# Reading the interface between a minibinder and ribosomal protein uL23

The target is large ribosomal subunit protein uL23 from unclassified Candidatus Omnitrophota: MKLHLYDVLLEPVITEKAAMAEEKQSKFAFKVHVQATKQQIKACVEKLFNVHVTRVNTLNRKGKWRRVRVQAGKTAAWKKAIVTLKAGEKIDITA

The starting design is a 94-residue minibinder: SNELFYFLLSTIEALSDSEERARRALERLEEFYERFGRMMERASPRERRYHFRRLRFLFYAFRHKIRMLRKKGESEYYDEIERLMREMERRFGQ

A model of the two together, with the target as the first chain:
């Protein structure tokens, strides 16, 4: 199925590690749709934030298992994308 | 539903440091709010969560653009757009 532009990026990843990567390396992290391709992620970020993306790396992240009882429930799997921007460009995603 | 989110996307893209364009962006966000509210009333709980996720994502883009524009100058329309976004997030984020 083809994803609409607004289905590709789900939310920013806001962690201490992500904040350091933003400052040091112009890398910005997002939760993205599990079916999103690197091309879709690049196009989406460039269009929405008016920046140039030089690189996209993706990681599949597993859901978190809840410990207790026989049948553990697993939170939904998600995909993390790390986009590298053209030097000097940044995305400000603070609430 | 997709038409409505493309309407919001186009609103974000058209926003600029022009006072007229900022005013129009607020007007379009107000129209979006009415239409989004009607869509949410008809939506199932699962659909409401799905639509809210899309809303939040586009609002990240909206805020980013406003922050970039504020570097060029302030506008009361930017404040009103952000207020309306917060109101929608509070209303539909439950």
């Amino acid at each position: 199925m083809k994803l609409h532009l607004y289905d590709v990026l789900l939310e920013p990843v806001i962690t201490e590690k992500a904040a350091m990567a933003e400052e040091k390396q112009s890398k910005f992290a997002f939760k993205v749709h599990v079916q999103a391709t690197k091309q879709q992620i690049k196009a989406c970020v460039e269009k929405l934030f008016n920046v140039h993306v030089t690189r996209v790396n993706t990681l599949n992240r597993k859901g978190k298992w809840r410990r207790v009882r026989v049948q553990a429930g697993k939170t939904a799997a998600w995909k993390k994308a790390i986009v590298t921007l053209k030097a000097g460009e940044k995305i400000d995603i603070t609430a | 539903s997709n038409e409505l989110f493309y309407f919001l996307l186009s609103t974000i893209e058209a926003l600029s440091d022009s006072e007229e364009r900022a005013r129009r962006a607020l007007e379009r966000l107000e129209e979006f709010y009415e239409r989004f509210g009607r869509m949410m009333e008809r939506a199932s709980p699962r659909e409401r969560r799905y639509h809210f996720r899309r809303l939040r994502f586009l609002f990240y883009a909206f805020r980013h653009k406003i922050r970039m524009l504020r570097k060029k100058g302030e506008s009361e329309y930017y404040d009103e757009i952000e207020r309306l976004m917060r109101e929608m997030e509070r209303r539909f984020g439950q």

The site on the target has a hydrophobic middle, including L9, P12, L48 and F49, bordered by H4, Y6, D7 and K47 and by a loop running from K90 to A95. The binder meets it with helices 1 and 3.

All structures and outcomes here are computed, and none has been tested at the bench. Each mutant is built from, and compared with, the best design so far, called the template.

## 1. H64L

Binder H64, on helix 3, rests against target F49 and I91 and hydrogen-bonds to the backbone of F49 and D92. What does H64L do?

Result: A predicted loss. No reliable bound arrangement emerges, perhaps because leucine cannot make histidine's hydrogen bonds.

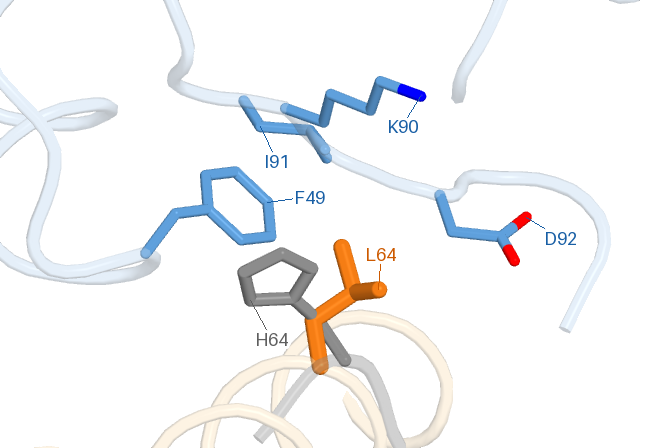
H64L near target F49, I91 and D92, with the old side chain gray, the new one orange and target residues blue. Here and below, any dashes link polar atoms that lie close in one sampled model; the discussion ignores those that don't recur across predictions.

## 2. F57W+R67E

On helix 3, binder F57 touches target Y6, L9, C44 and L48, while R67 pairs with target D92 and bonds to the T94 backbone. How does F57W+R67E fare?

Result: It underperforms in silico, and its placement is uncertain. Tryptophan may crowd the site, or glutamate may repel target D92.

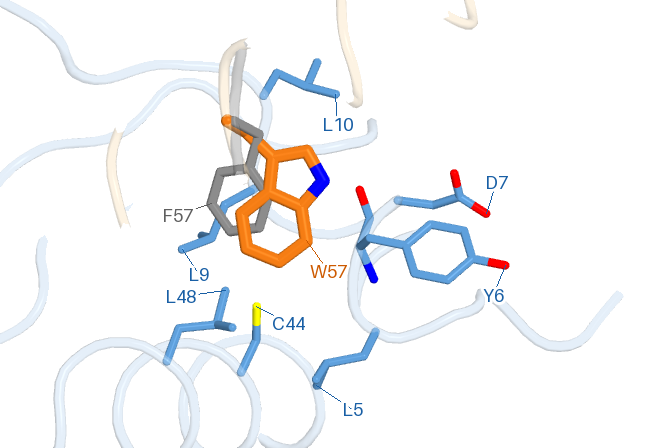
F57W laid onto the template's pose, near target Y6, L9, C44 and L48.

## 3. L9Q

Binder L9, on helix 1, leans on target L5. What happens when L9Q makes it polar?

Result: A large predicted gain, and this mutant becomes the template. Q9 hydrogen-bonds to target Y6 and lies against Y6 and L48. Binder F5 gains a backbone hydrogen bond to that tyrosine, while N2 loses contacts with it. Glutamine probably suits this edge by offering both packing and a neutral polar tip.

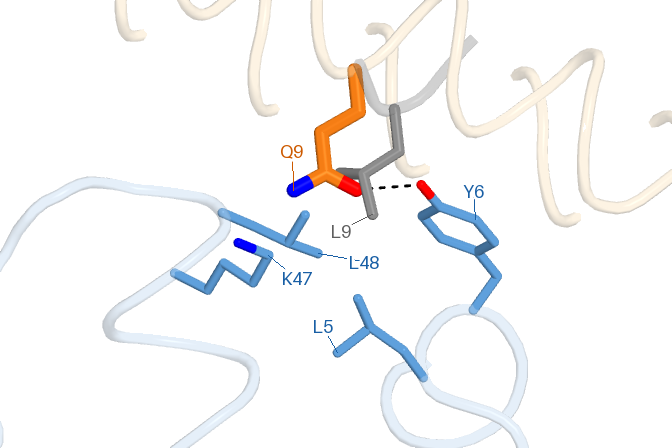
L9Q among target L5, Y6, K47 and L48.

## 4. E13Q

Binder E13, on helix 1, forms a salt bridge with target K47 in the starting design but only grazes it in the template. Does removing the charge with E13Q matter?

Result: The mutant underperforms heavily in silico and cannot be placed with confidence. So faint a contact hardly explains this, though longer-range attraction to K47 may contribute.

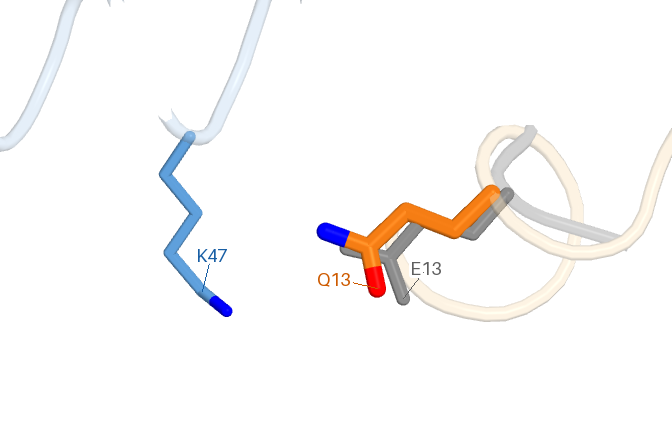
E13Q laid onto the template's pose, beside target K47.

## 5. N2E+Q9D

On helix 1, binder N2 hydrogen-bonds to target H4, and Q9 to target Y6. What comes of making both acidic with N2E+Q9D?

Result: A large predicted loss. Both bonds persist and D9 adds a salt bridge to target K47, but binder F5 and R53 lose backbone hydrogen bonds with target Y6 and L9, respectively. The added charges may unsettle neighbouring contacts, although neither swap can be singled out.

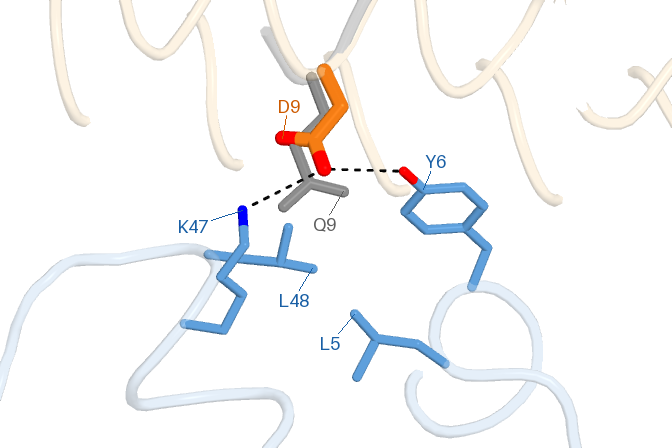
Q9D near target Y6, K47 and L48.

## 6. Y50F

Binder Y50, on helix 3, touches target D7 and hydrogen-bonds to it. What follows when Y50F removes just the hydroxyl?

Result: The predicted loss is large. F50 scarcely reaches D7, and binder R53 loses its bonds to the backbone of target Y6 and L9. The hydroxyl seems to support a wider polar network.

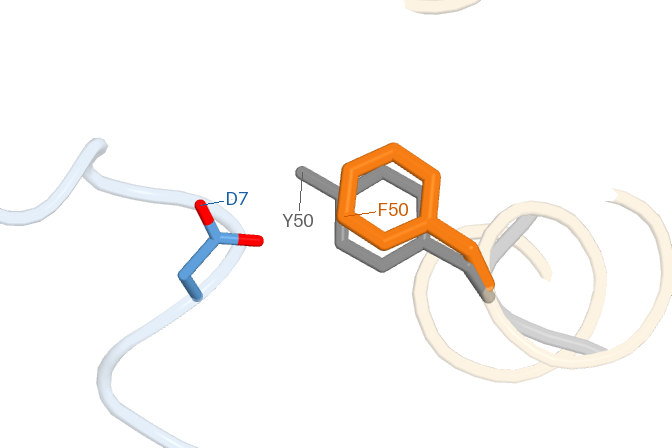
Y50F beside target D7.

## 7. Y6D+F57M

Binder Y6, on helix 1, contacts target H4 and Y6, while F57 now covers target L9 through P12, F30, L48 and F49. How does Y6D+F57M do without these rings?

Result: It outperforms the template in silico and replaces it. D6 makes backbone and side-chain hydrogen bonds with target Y6, which binder Q9 releases. M57 settles against target L9, E11, P12, F30 and F49. The new bonds, methionine's flexibility or both could be responsible.

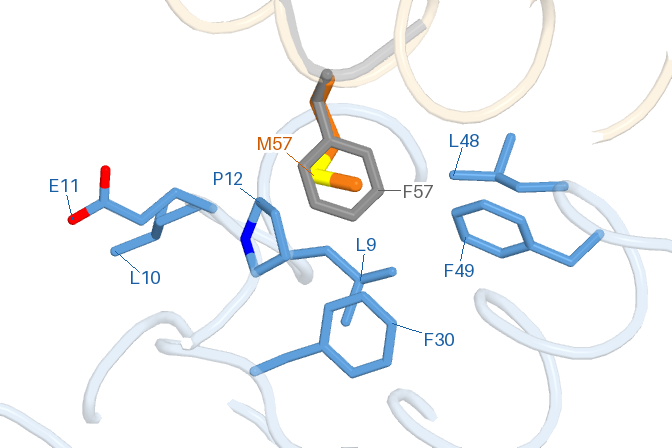
F57M among target L9, E11, P12, F30 and F49.

## 8. F5V+H64V

Binder F5, on helix 1, meets target Y6 through packing and a backbone hydrogen bond, and H64 bridges the backbone of target F49 and D92. What does F5V+H64V bring?

Result: A large predicted loss. The valines keep the packing partners but lose those hydrogen bonds, and binder D6 loses its backbone bond to target Y6. Valine's low helix propensity may add to the cost.

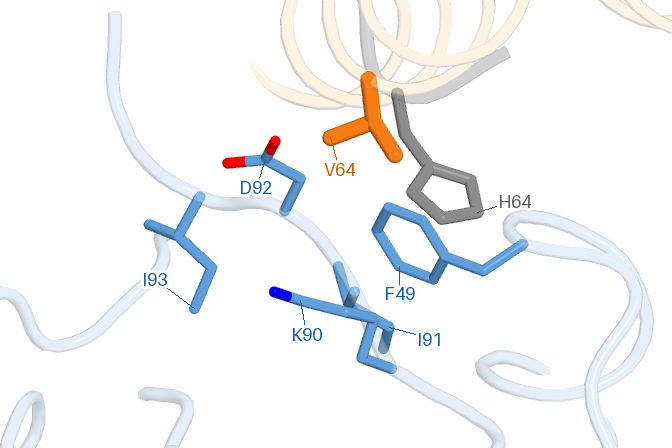
H64V near target F49, I91 and D92.

## 9. Y50R+H64N

Binder Y50 bonds to target D7, and H64 to the target backbone at F49 and D92. How do other polar groups, Y50R+H64N, compare?

Result: The pair underperforms in silico. R50 forms a salt bridge with D7, while N64 keeps the packing and the D92 bond but not the F49 bond. That missing link is one possible cause.

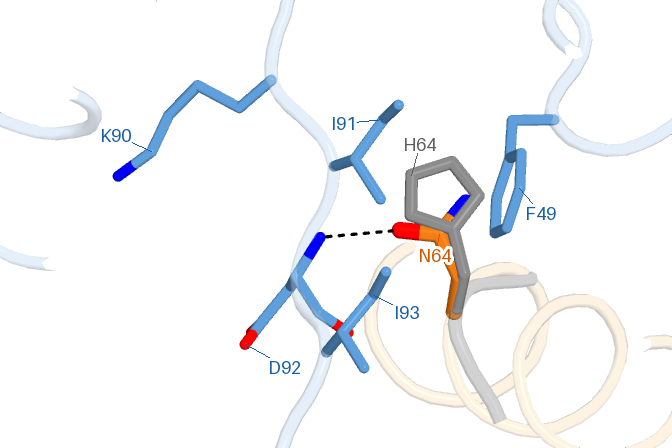
H64N beside target F49, I91 and D92.

## 10. N2F+R53Y

Binder N2 bonds to target H4. On helix 3, R53 pairs with target D7, touches L10 and bonds to the backbone of Y6 and L9. What if N2F+R53Y makes both aromatic?

Result: The mutant underperforms by a wide margin in silico, with no dependable docking. Tyrosine probably cannot reproduce arginine's network, though N2F may share the blame.

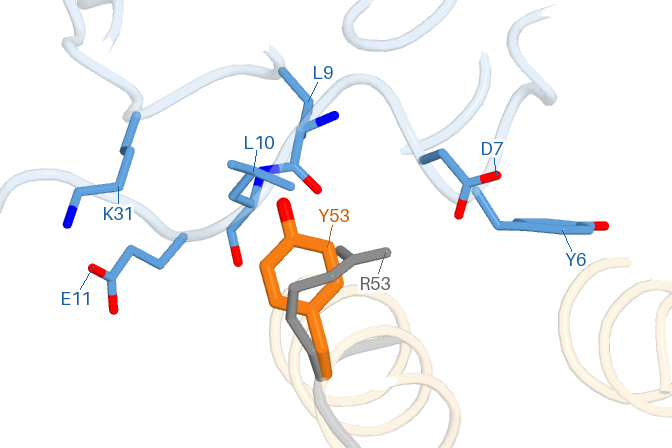
R53Y laid onto the template's pose, near target Y6, D7, L9 and L10.

## 11. Y50R+Y60F

Binder Y50 bonds to target D7, and Y60, further along helix 3, lies against target P12 and I93. Where does Y50R+Y60F lead?

Result: To a predicted loss. R50 again pairs with D7 and F60 additionally reaches target F49 and I91, while binder M57 leaves P12. Both mutants carrying Y50R fall short, which casts suspicion on it without isolating it.

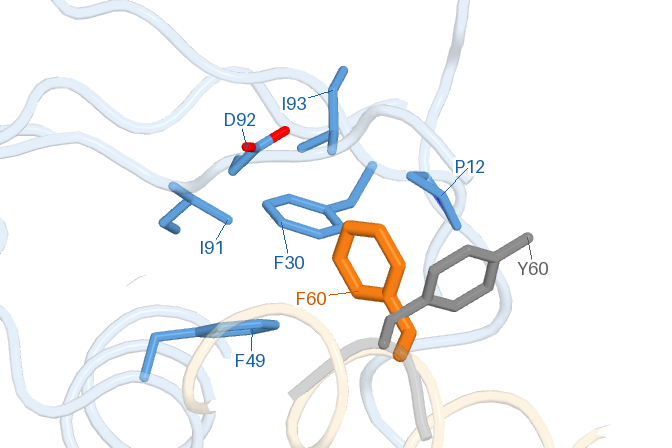
Y60F among target P12, F49, I91 and I93.

## 12. D6N+R67K

Binder D6 hydrogen-bonds to target Y6, while R67 pairs with target D92 and bonds to T94. What is the effect of D6N+R67K?

Result: A tie in silico, so the template stays. N6 and K67 reproduce those interactions, which probably explains the tolerance.

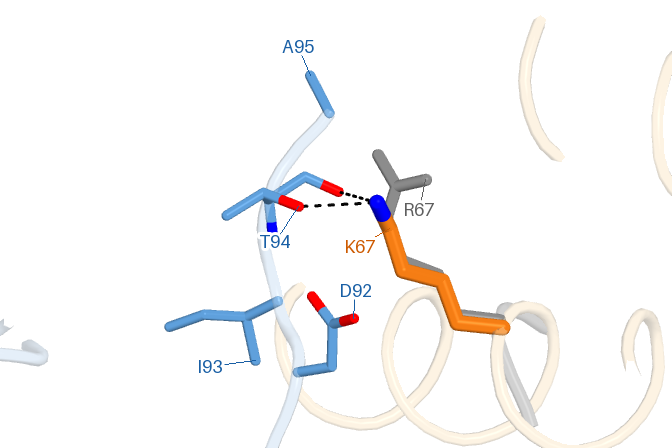
R67K near target D92 and T94.

## 13. F5I+M68F

Binder F5 sits against target Y6, whereas M68, on helix 3, only brushes target K90 and D92. How does F5I+M68F perform?

Result: It underperforms in silico. F68 finds no lasting contact. I5 still touches Y6, but the backbone bonds from binder positions 5 and 6 disappear, as in the mutant containing F5V. Beta-branched side chains may fit poorly here.

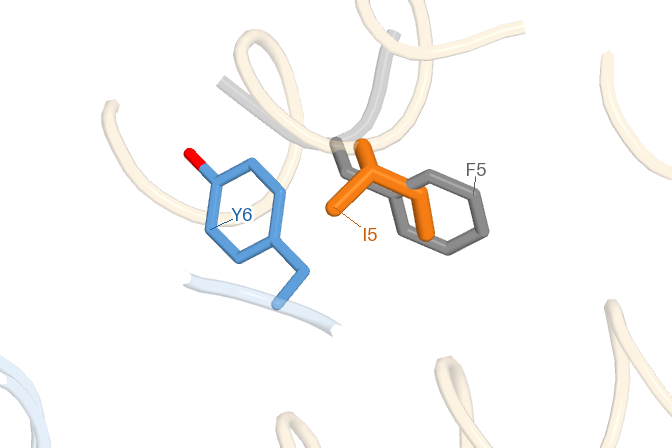
F5I beside target Y6.

## 14. Q9S

Binder Q9 now hydrogen-bonds to the backbone of target K47. What does shortening it with Q9S do?

Result: The prediction is essentially unchanged, and Q9 is kept. S9 touches target Y6 instead, suggesting that a smaller neutral polar residue suffices in this template.

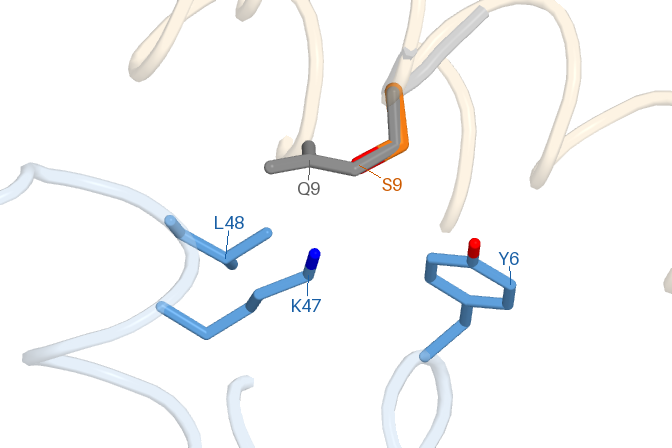
Q9S near target Y6, K47 and L48.

## 15. R53V

Binder R53 engages target D7, L10 and the backbone of Y6 and L9. What happens with the small, nonpolar R53V?

Result: A large predicted loss. The binder shifts, bringing V53 against target F49 and I93, while binder N2 and Y50 lose their bonds to target H4 and D7. Arginine appears to hold the binder in register.

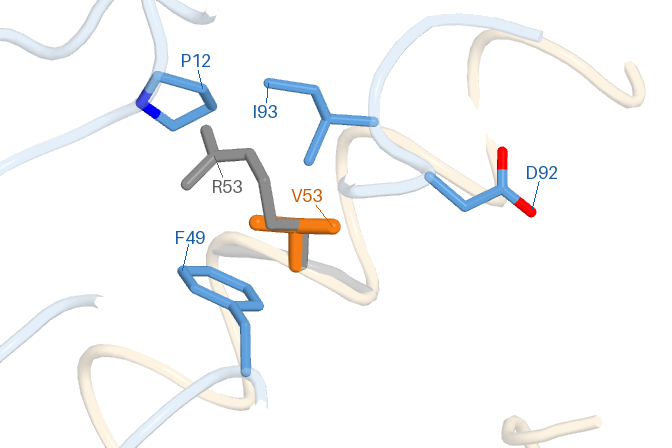
R53V near target F49 and I93, with the template laid onto the new pose.

## 16. D6N

Binder D6 touches and hydrogen-bonds to target Y6. What does D6N do alone?

Result: It draws level in silico and is not carried forward. N6 makes the same bonds, so hydrogen bonding probably matters more here than charge.

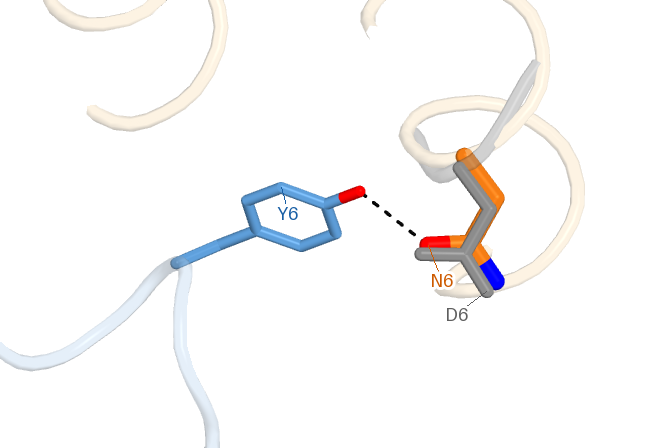
D6N beside target Y6.

## 17. R67T

Binder R67 holds a salt bridge to target D92 and hydrogen bonds to T94. How does the short, neutral R67T compare?

Result: There is no clear predicted change, and the template stands. T67 merely touches D92, so arginine's polar contacts seem to add little, perhaps because water competes for them.

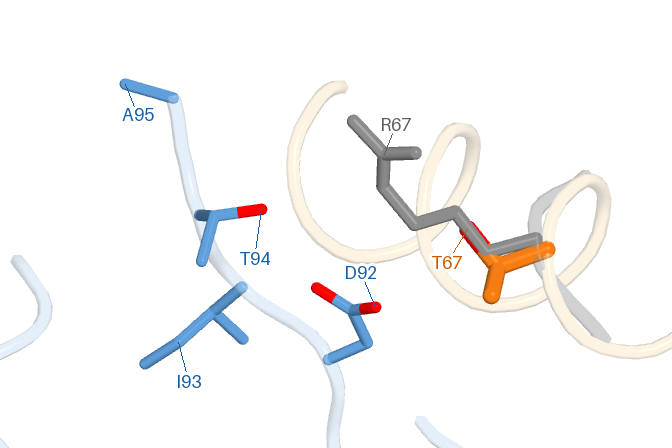
R67T near target D92 and T94.

## 18. R53L

Besides its polar bonds to target Y6, D7 and L9, binder R53 rests on target L10. What about R53L, which is hydrophobic and suits a helix?

Result: It underperforms sharply in silico, leaving the bound position unresolved. Together with R53V, this points to a need for arginine's charged, hydrogen-bonding tip.

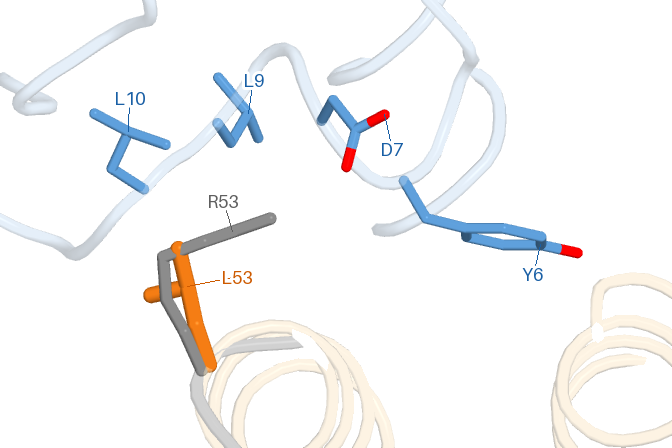
R53L laid onto the template's pose, near target Y6, D7, L9 and L10.

## 19. F5Y+R67Y

Binder F5 contacts target Y6, and R67 engages target D92 and T94. What do the tyrosines of F5Y+R67Y deliver?

Result: A predicted loss. Y5 preserves phenylalanine's contacts, while Y67 touches D92 and bonds to target K90 instead of T94. Since R67T gives up the same polar bonds without penalty, the contacts leave this outcome unexplained.

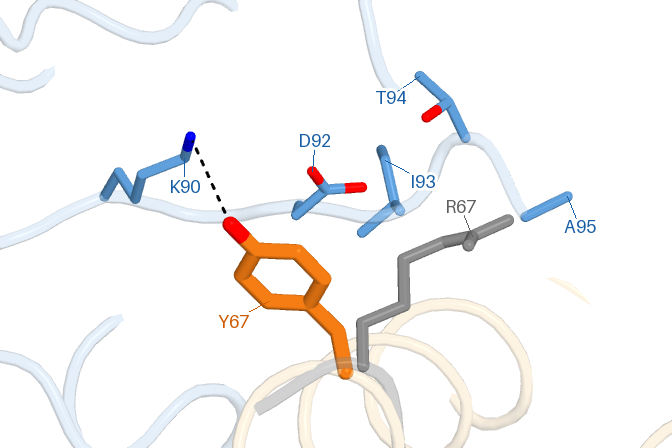
R67Y near target K90, D92 and T94.

## What this target wants

The best design carries Y6D+L9Q+F57M, a large predicted gain over the start, with a confidently modelled interface: SNELFDFLQSTIEALSDSEERARRALERLEEFYERFGRMMERASPRERRYHFRRLRMLFYAFRHKIRMLRKKGESEYYDEIERLMREMERRFGQ

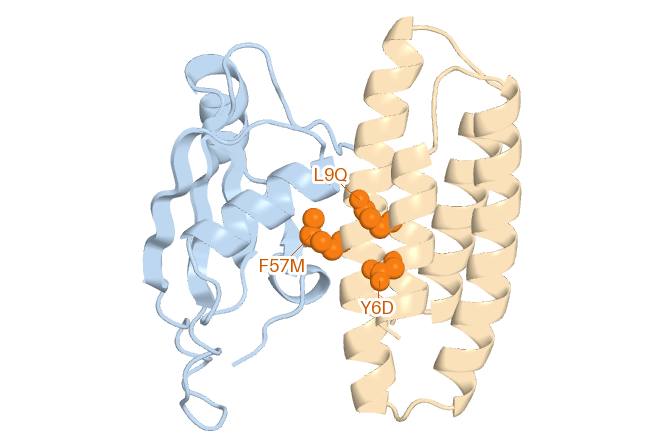
The final complex, with the target pale blue, the binder pale orange and the side chains changed by Y6D+L9Q+F57M as orange spheres.

On binder helix 3, the predictions favor polar anchors on either side of a hydrophobic centre. At one end, R53 and the hydroxyl of Y50 engage target D7, with R53 also gripping the nearby backbone. At the other, H64 bonds to the backbone of target F49 and D92. Between them, binder M57, Y60 and A61 cover the nonpolar patch, although methionine's benefit is seen only alongside Y6D. Position 67 is more forgiving and accepts arginine, lysine or threonine.

On helix 1, the predictions favor surrounding target Y6 with phenylalanine at position 5, aspartate or asparagine at 6, and glutamine or serine at 9, while keeping glutamate at 13 near target K47.

The clearest predicted liabilities are nonpolar replacements for binder R53 or H64, removing the Y50 hydroxyl and neutralizing E13. Beta-branching at position 5, arginine at 50 and acids at 2 and 9 also look unfavorable, on the weaker evidence of paired swaps.